A tryptophan lies in a strand of this target, offering a broad aromatic surface among charged and nonpolar neighbours. The protein is Immunity protein 50 of a polymorphic toxin system from Streptomycetaceae, possibly just one domain of it, and the binder is a nanobody. Every structure and every conclusion about binding here comes from computational prediction, not measurement.

Target sequence: MNAEKIEYPKLDGFANVYLEDSFVLQVKATPGYLAFDVELVLTPQHPAYHPPAPGEQACYARATIEFPEVRNLVWSGQGTPPAVDASGSKDYGGIDALFWTGSAFHLEGDWGAIDVASALPVIRLLPET

Starting nanobody: QVKLQESGGGLVQPGGSLRLSCASSVPVSSLEALGWYRQAPGKQRELVAGIYEGGRLYYADSVKGRFTISRDDAKNTVFLQMNSLTTEDTAVYYCNARYLSDDTLRQYWGQGTQVTVSS

Predicted starting complex, target first:
Amino acid sequence: MNAEKIEYPKLDGFANVYLEDSFVLQVKATPGYLAFDVELVLTPQHPAYHPPAPGEQACYARATIEFPEVRNLVWSGQGTPPAVDASGSKDYGGIDALFWTGSAFHLEGDWGAIDVASALPVIRLLPET
Amino acid sequence: QVKLQESGGGLVQPGGSLRLSCASSVPVSSLEALGWYRQAPGKQRELVAGIYEGGRLYYADSVKGRFTISRDDAKNTVFLQMNSLTTEDTAVYYCNARYLSDDTLRQYWGQGTQVTVSS
Repeated sequence: MNAEKIEYPKLDGFANVYLEDSFVLQVKATPGYLAFDVELVLTPQHPAYHPPAPGEQACYARATIEFPEVRNLVWSGQGTPPAVDASGSKDYGGIDALFWTGSAFHLEGDWGAIDVASALPVIRLLPET
Repeated sequence: QVKLQESGGGLVQPGGSLRLSCASSVPVSSLEALGWYRQAPGKQRELVAGIYEGGRLYYADSVKGRFTISRDDAKNTVFLQMNSLTTEDTAVYYCNARYLSDDTLRQYWGQGTQVTVSS
């Protein structure tokens, strides 16, 4: 059976985030392991939502997006240099696509494209300091 | 909600065989993915075998040629045939399924069945 792709808002735990407008701060990929450090955009329906801070366009929360139990990982365009904003900070852009293909997850962004065979990804909000 | 119940574990000598079963509360034909995982004491849980889109099969290298995953749609059951067992196969074996329900893809786990390979 060829299932249609299942876009990230339909993945458990992903309904109340907006990945395309989030900022990828780091992509950690090795055999067996994949995680994204992100400044995650939350929608108003998210339990951790707060109104945007002064000077911010959205509600941001630091988070990791972890793909557990990686069986296979293929990263096209790995090592693409990050974009640098006017402040000189590194910016890998957002996650432009995340969907389940029926056997793996497919991700796209300015950092390249990743196909990862894993368990369902998990968003973990980081404690505020 | 998908309920998964494993059975068929037990004590077996090296070189022996076991067949694990996993009963599903929904038609197995309606699941997006099916798999058997195992977890030995002190180790991370690992995928042993899976059935994916188009009937495509996956096996971990450590079990290729010895284990066979299959399904019986009429019985709503997934099987793991384990042959030529060694002590390194000793673990709790878990059934896992991914199911699209109410427009959300979720995964579900059984409670596990113990397999012990010991002389």

Residues are numbered sequentially along each chain, without an antibody numbering scheme. The tryptophan is the target's Trp100, with Arg71 in another strand, Lys10 in a helix, and Ile6, Leu11, Asp12 and Leu120 in loops. Each trial edits the best nanobody so far, called the parent sequence.

Problem: Is R98I, in the binder's CDR3, tolerated without loss of predicted affinity?

Solution: Yes, and predicted affinity even improves. Arg98 rests against the target's Trp100 and Ala119 and hydrogen-bonds to the backbone of Ser118. Ile98 trades these contacts for one with the target's Leu120, while the binder's framework Tyr37 gains contact with the target's Glu69. A compact hydrocarbon probably suits this nonpolar patch better than a long, charged side chain. R98I is carried forward.

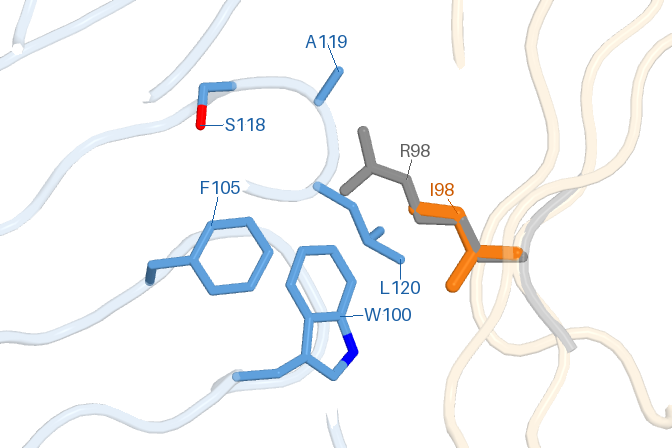
R98I, with the old side chain in gray, the new one in orange, and target residues including Trp100, Ser118 and Leu120 in blue. Throughout, dashed lines are the polar contacts of just the one model drawn; the text follows the consensus of the predictions, so the two can differ.

Problem: Would Y52F, in CDR2, strengthen the binder's modelled grip?

Solution: Yes, the modelled grip becomes much stronger. Tyr52 hydrogen-bonds to the target's Arg71 and touches both it and Ser103. Phe52 keeps Ser103 but exchanges Arg71 for Trp100. Without its hydroxyl, the ring seems free to settle against the tryptophan, which may be worth more than the hydrogen bond. Y52F joins the parent sequence.

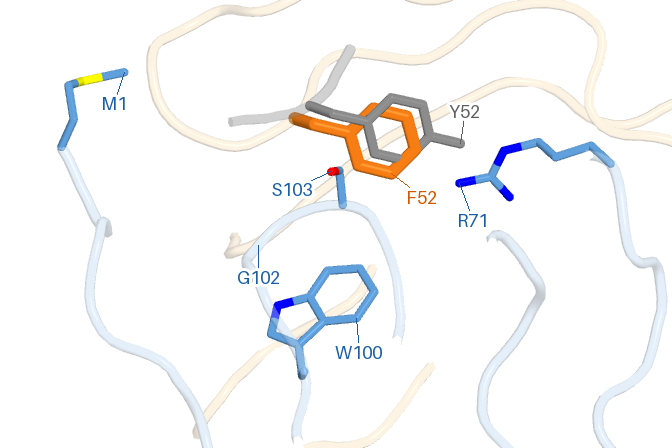
Y52F with the target's Arg71, Trp100 and Ser103.

Problem: Compare the CDR2 variant Y58K with the parent sequence: which is predicted to bind more tightly?

Solution: The parent sequence is, by a wide margin. Tyr58 lies against the target's Arg71, whereas the lysine variant cannot be placed reliably on the target. Aromatic rings pair well with arginine, and a second positive charge would plausibly repel it. Tyr58 stays.

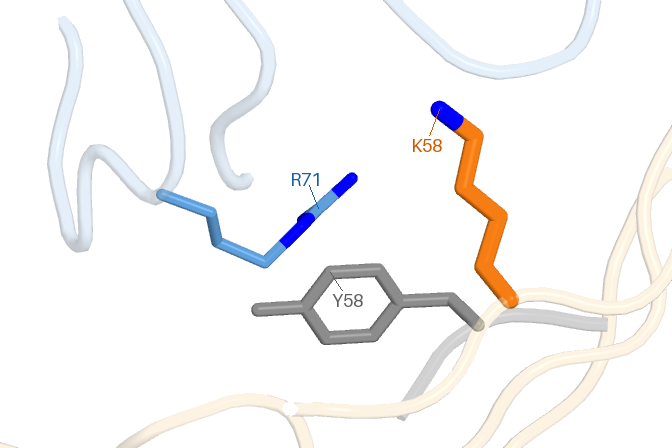
Y58K beside the target's Arg71.

Problem: In which direction does D103G, in CDR3, push predicted binding?

Solution: Downward. The binder's Asp103 forms a salt bridge with the target's Lys10, which glycine only grazes. Losing the charge pair is the likely cost, and glycine may also loosen the loop. The edit is dropped.

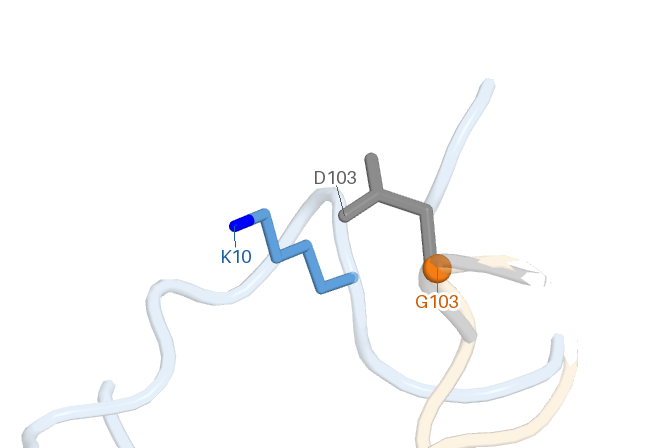
D103G beside the target's Lys10.

Problem: Is T104L, in CDR3, tolerated without loss of computed affinity?

Solution: No, computed affinity falls sharply. Leucine touches the target's Asp12 just as threonine does, but elsewhere the binder's Phe52 loses contact with the target's Trp100. A larger, nonpolar side chain beside an acid may shift how the whole binder sits. Thr104 is kept.

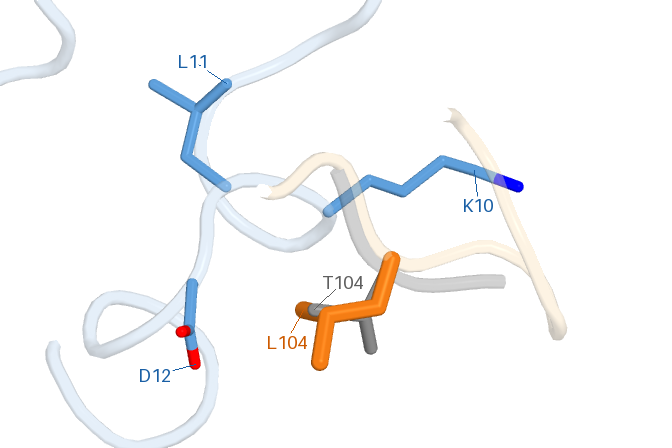
T104L with the target's Lys10, Leu11 and Asp12.

Problem: Would E32D, in CDR1, tighten the predicted hold on the target?

Solution: Yes, the predicted hold tightens. Glu32 only brushes the target's Asn2, Ile6 and Gly102, and the shorter Asp32 brushes Gly102 alone. Such faint contacts do not explain the gain, though drawing a charge back from nonpolar Ile6 might help. E32D is carried forward.

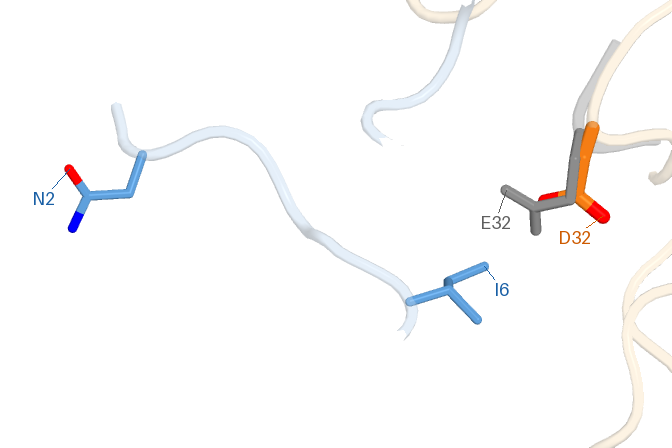
E32D near the target's Asn2 and Ile6.

Problem: Which is expected to bind more tightly, the CDR3 variant T104N or the parent sequence?

Solution: The parent sequence, by far. Thr104 sits against the target's Asp12, but with asparagine no dependable complex emerges. Since leucine also fares badly, polarity alone seems insufficient, and threonine's small, branched shape may matter. The edit is discarded.

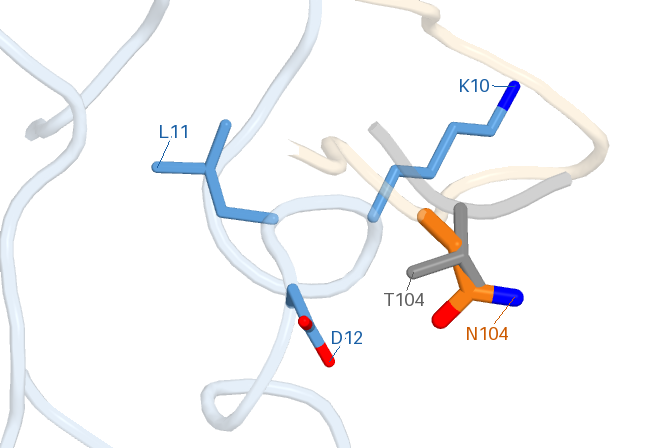
T104N, laid onto the parent sequence's pose, with the target's Lys10, Leu11 and Asp12.

Problem: Which way does D32N, in CDR1, move modelled binding?

Solution: Upward. Asp32 skims the target's Gly102, and Asn32 skims both Gly102 and Ile6. Neither makes a firm contact, so the cause is uncertain. Together with the earlier shortening, the result suggests that negative charge is unwelcome at this edge of the site. Asn32 enters the parent sequence.

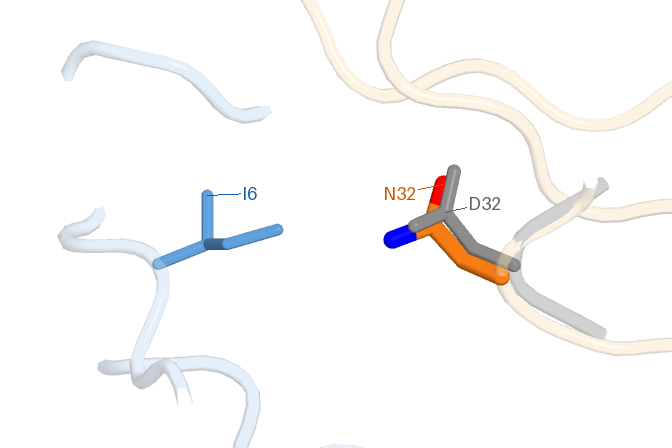
D32N near the target's Ile6.

Problem: Can CDR3 take L100F without losing predicted affinity?

Solution: Yes, with predicted affinity about unchanged. The binder's Leu100 leans on the target's Ile6. Phenylalanine does too and also reaches the target's Lys10, against which the binder's Asp103 now packs. Either nonpolar side chain apparently serves, and the added contacts bring no clear benefit. Leu100 stays.

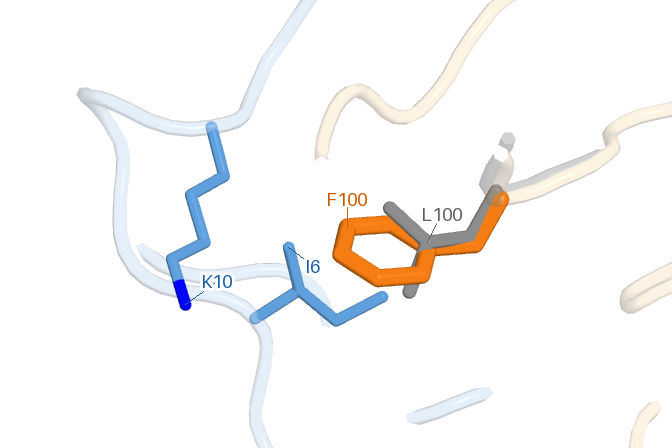
L100F with the target's Ile6 and Lys10.

Problem: Would I98R, restoring the original CDR3 residue, strengthen the computed grip?

Solution: No, the computed grip weakens greatly. In this parent sequence, Ile98 contacts the target's Trp100 and Leu120. Arginine keeps both and regains the hydrogen bond to the Ser118 backbone, but brings its positive charge close to the target's Arg71. Repulsion, along with the cost of burying a charge, probably outweighs that bond. Ile98 is retained.

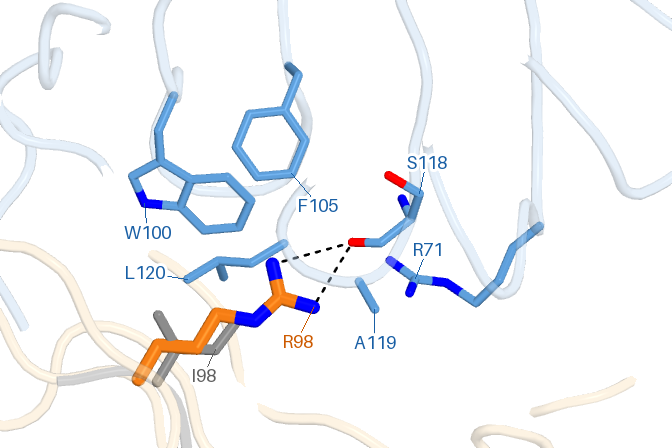
I98R with the target's Arg71, Trp100, Ser118 and Leu120.

Problem: Set the CDR2 variant F52V against the parent sequence: which binds more tightly in the prediction?

Solution: The parent sequence is predicted to bind far more tightly. Phe52 meets the target's Trp100 and Ser103, while valine reaches only Ser103. The binder's Asp103 gains packing against the target's Lys10, evidently without compensating. Being nonpolar seems insufficient here without the reach to meet the tryptophan. Phe52 remains.

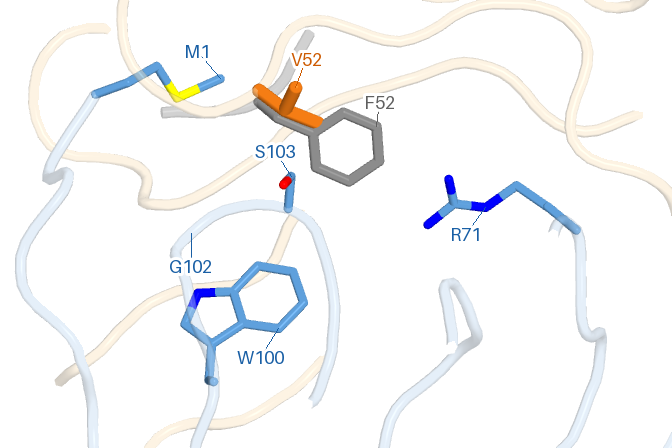
F52V with the target's Trp100, Gly102 and Ser103.

Problem: In which direction does G55D, in CDR2, push expected binding?

Solution: Nowhere; it stays about level. Neither glycine nor aspartate makes lasting contact with the target, so the new charge presumably faces solvent. The parent sequence keeps Gly55.

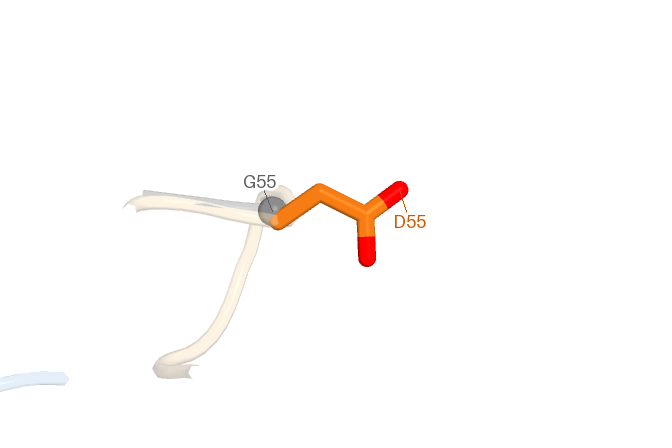
G55D, with no target residue close enough to be drawn.

Problem: Is T104P, in CDR3, tolerated without loss of modelled affinity?

Solution: No, the modelled loss is large. Thr104 contacts the target's Asp12, whereas the proline variant has no trustworthy placement. Proline restricts the backbone and might distort the stretch where the binder's neighbouring Leu105 hydrogen-bonds to the target. As with leucine and asparagine, a disturbed loop fit is a reasonable guess. Thr104 stays.

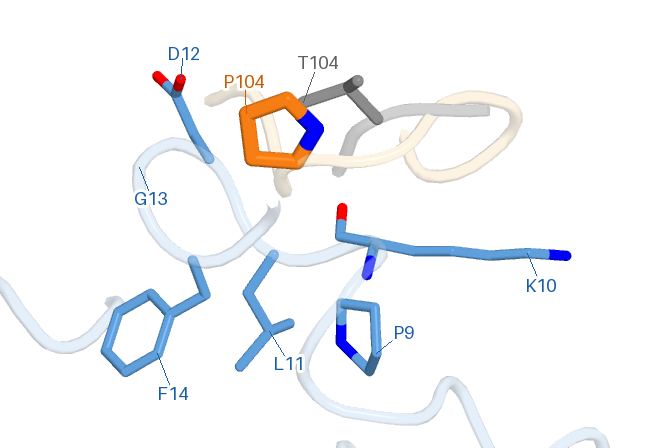
T104P, laid onto the parent sequence's pose, with target residues including Lys10, Leu11 and Asp12.

Problem: Would L105D, in CDR3, give a firmer predicted grip?

Solution: No, the predicted grip is far weaker. Leu105 nestles among the target's Ile6, Leu11 and Trp100, and its backbone hydrogen-bonds to those of Lys10 and Asp12. With aspartate, the binder's position becomes uncertain. A carboxylate would likely be costly to bury in this nonpolar pocket, and the target's Asp12 may repel it. Leu105 is kept.

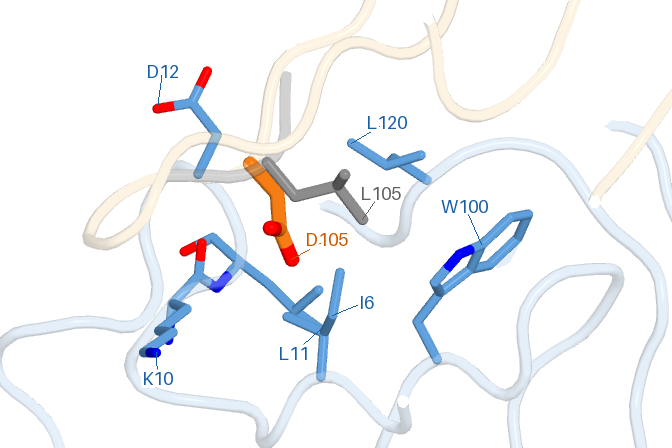
L105D, laid onto the parent sequence's pose, with target residues including Ile6, Leu11, Asp12 and Trp100.

Problem: Compare the CDR3 variant Q107L with the parent sequence: which has the tighter computed binding?

Solution: The parent sequence, by a large margin. Gln107 rests on the target's Leu120. The variant docks differently, with Leu107 against the target's Pro31, Val70, Asn72 and Leu73 and a backbone hydrogen bond to Leu73. These contacts belong to another arrangement, so they do not show that the original site is improved, nor why glutamine suits it. The edit is dropped.

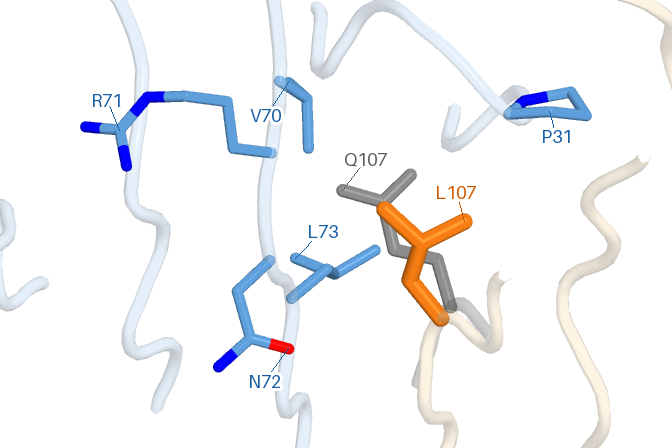
Q107L, with the old binder laid onto the new pose, near the target's Pro31, Val70, Asn72 and Leu73.

The best design overall carries E32N/Y52F/R98I. It is predicted to bind far better than the starting nanobody, and its interface is modelled with confidence.

Final nanobody: QVKLQESGGGLVQPGGSLRLSCASSVPVSSLNALGWYRQAPGKQRELVAGIFEGGRLYYADSVKGRFTISRDDAKNTVFLQMNSLTTEDTAVYYCNAIYLSDDTLRQYWGQGTQVTVSS

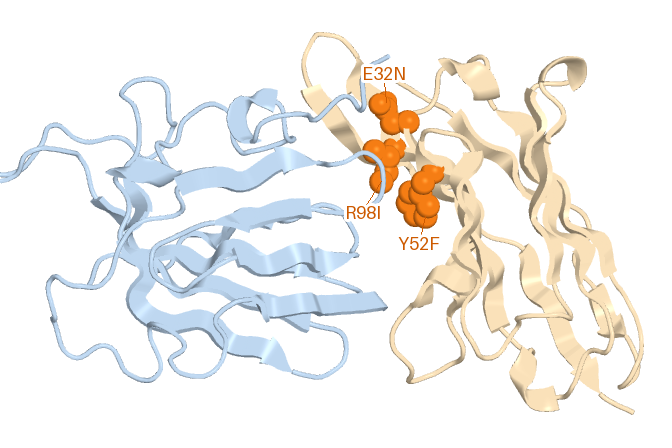
The final complex, with the target in pale blue, the binder in pale orange and the side chains that differ from the start as orange spheres.

The predictions favor a nonpolar centre around the target's Trp100. The binder supplies it with phenylalanine at 52, isoleucine at 98, which also meets the target's Leu120, and leucine at 105, whose backbone pairs with the target's Lys10 and Asp12. Binder position 100 accepts leucine or phenylalanine against the target's Ile6.

Around that centre, the predictions favor the binder's Tyr58 against the target's Arg71 and its Asp103 opposite Lys10, along with threonine at 104, glutamine at 107 and neutral asparagine at 32. The binder's Arg45 and Arg106 form salt bridges with the target's Glu69 and Asp12, and its Glu53 and Arg56 add hydrogen bonds, though no trial tests these residues.

The changes to avoid, on these predictions, are positive charge near the target's Arg71, an acid in the pocket that holds Leu105, a hydroxyl or a short side chain at binder position 52, glycine at 103, leucine at 107, and leucine, asparagine or proline in place of Thr104.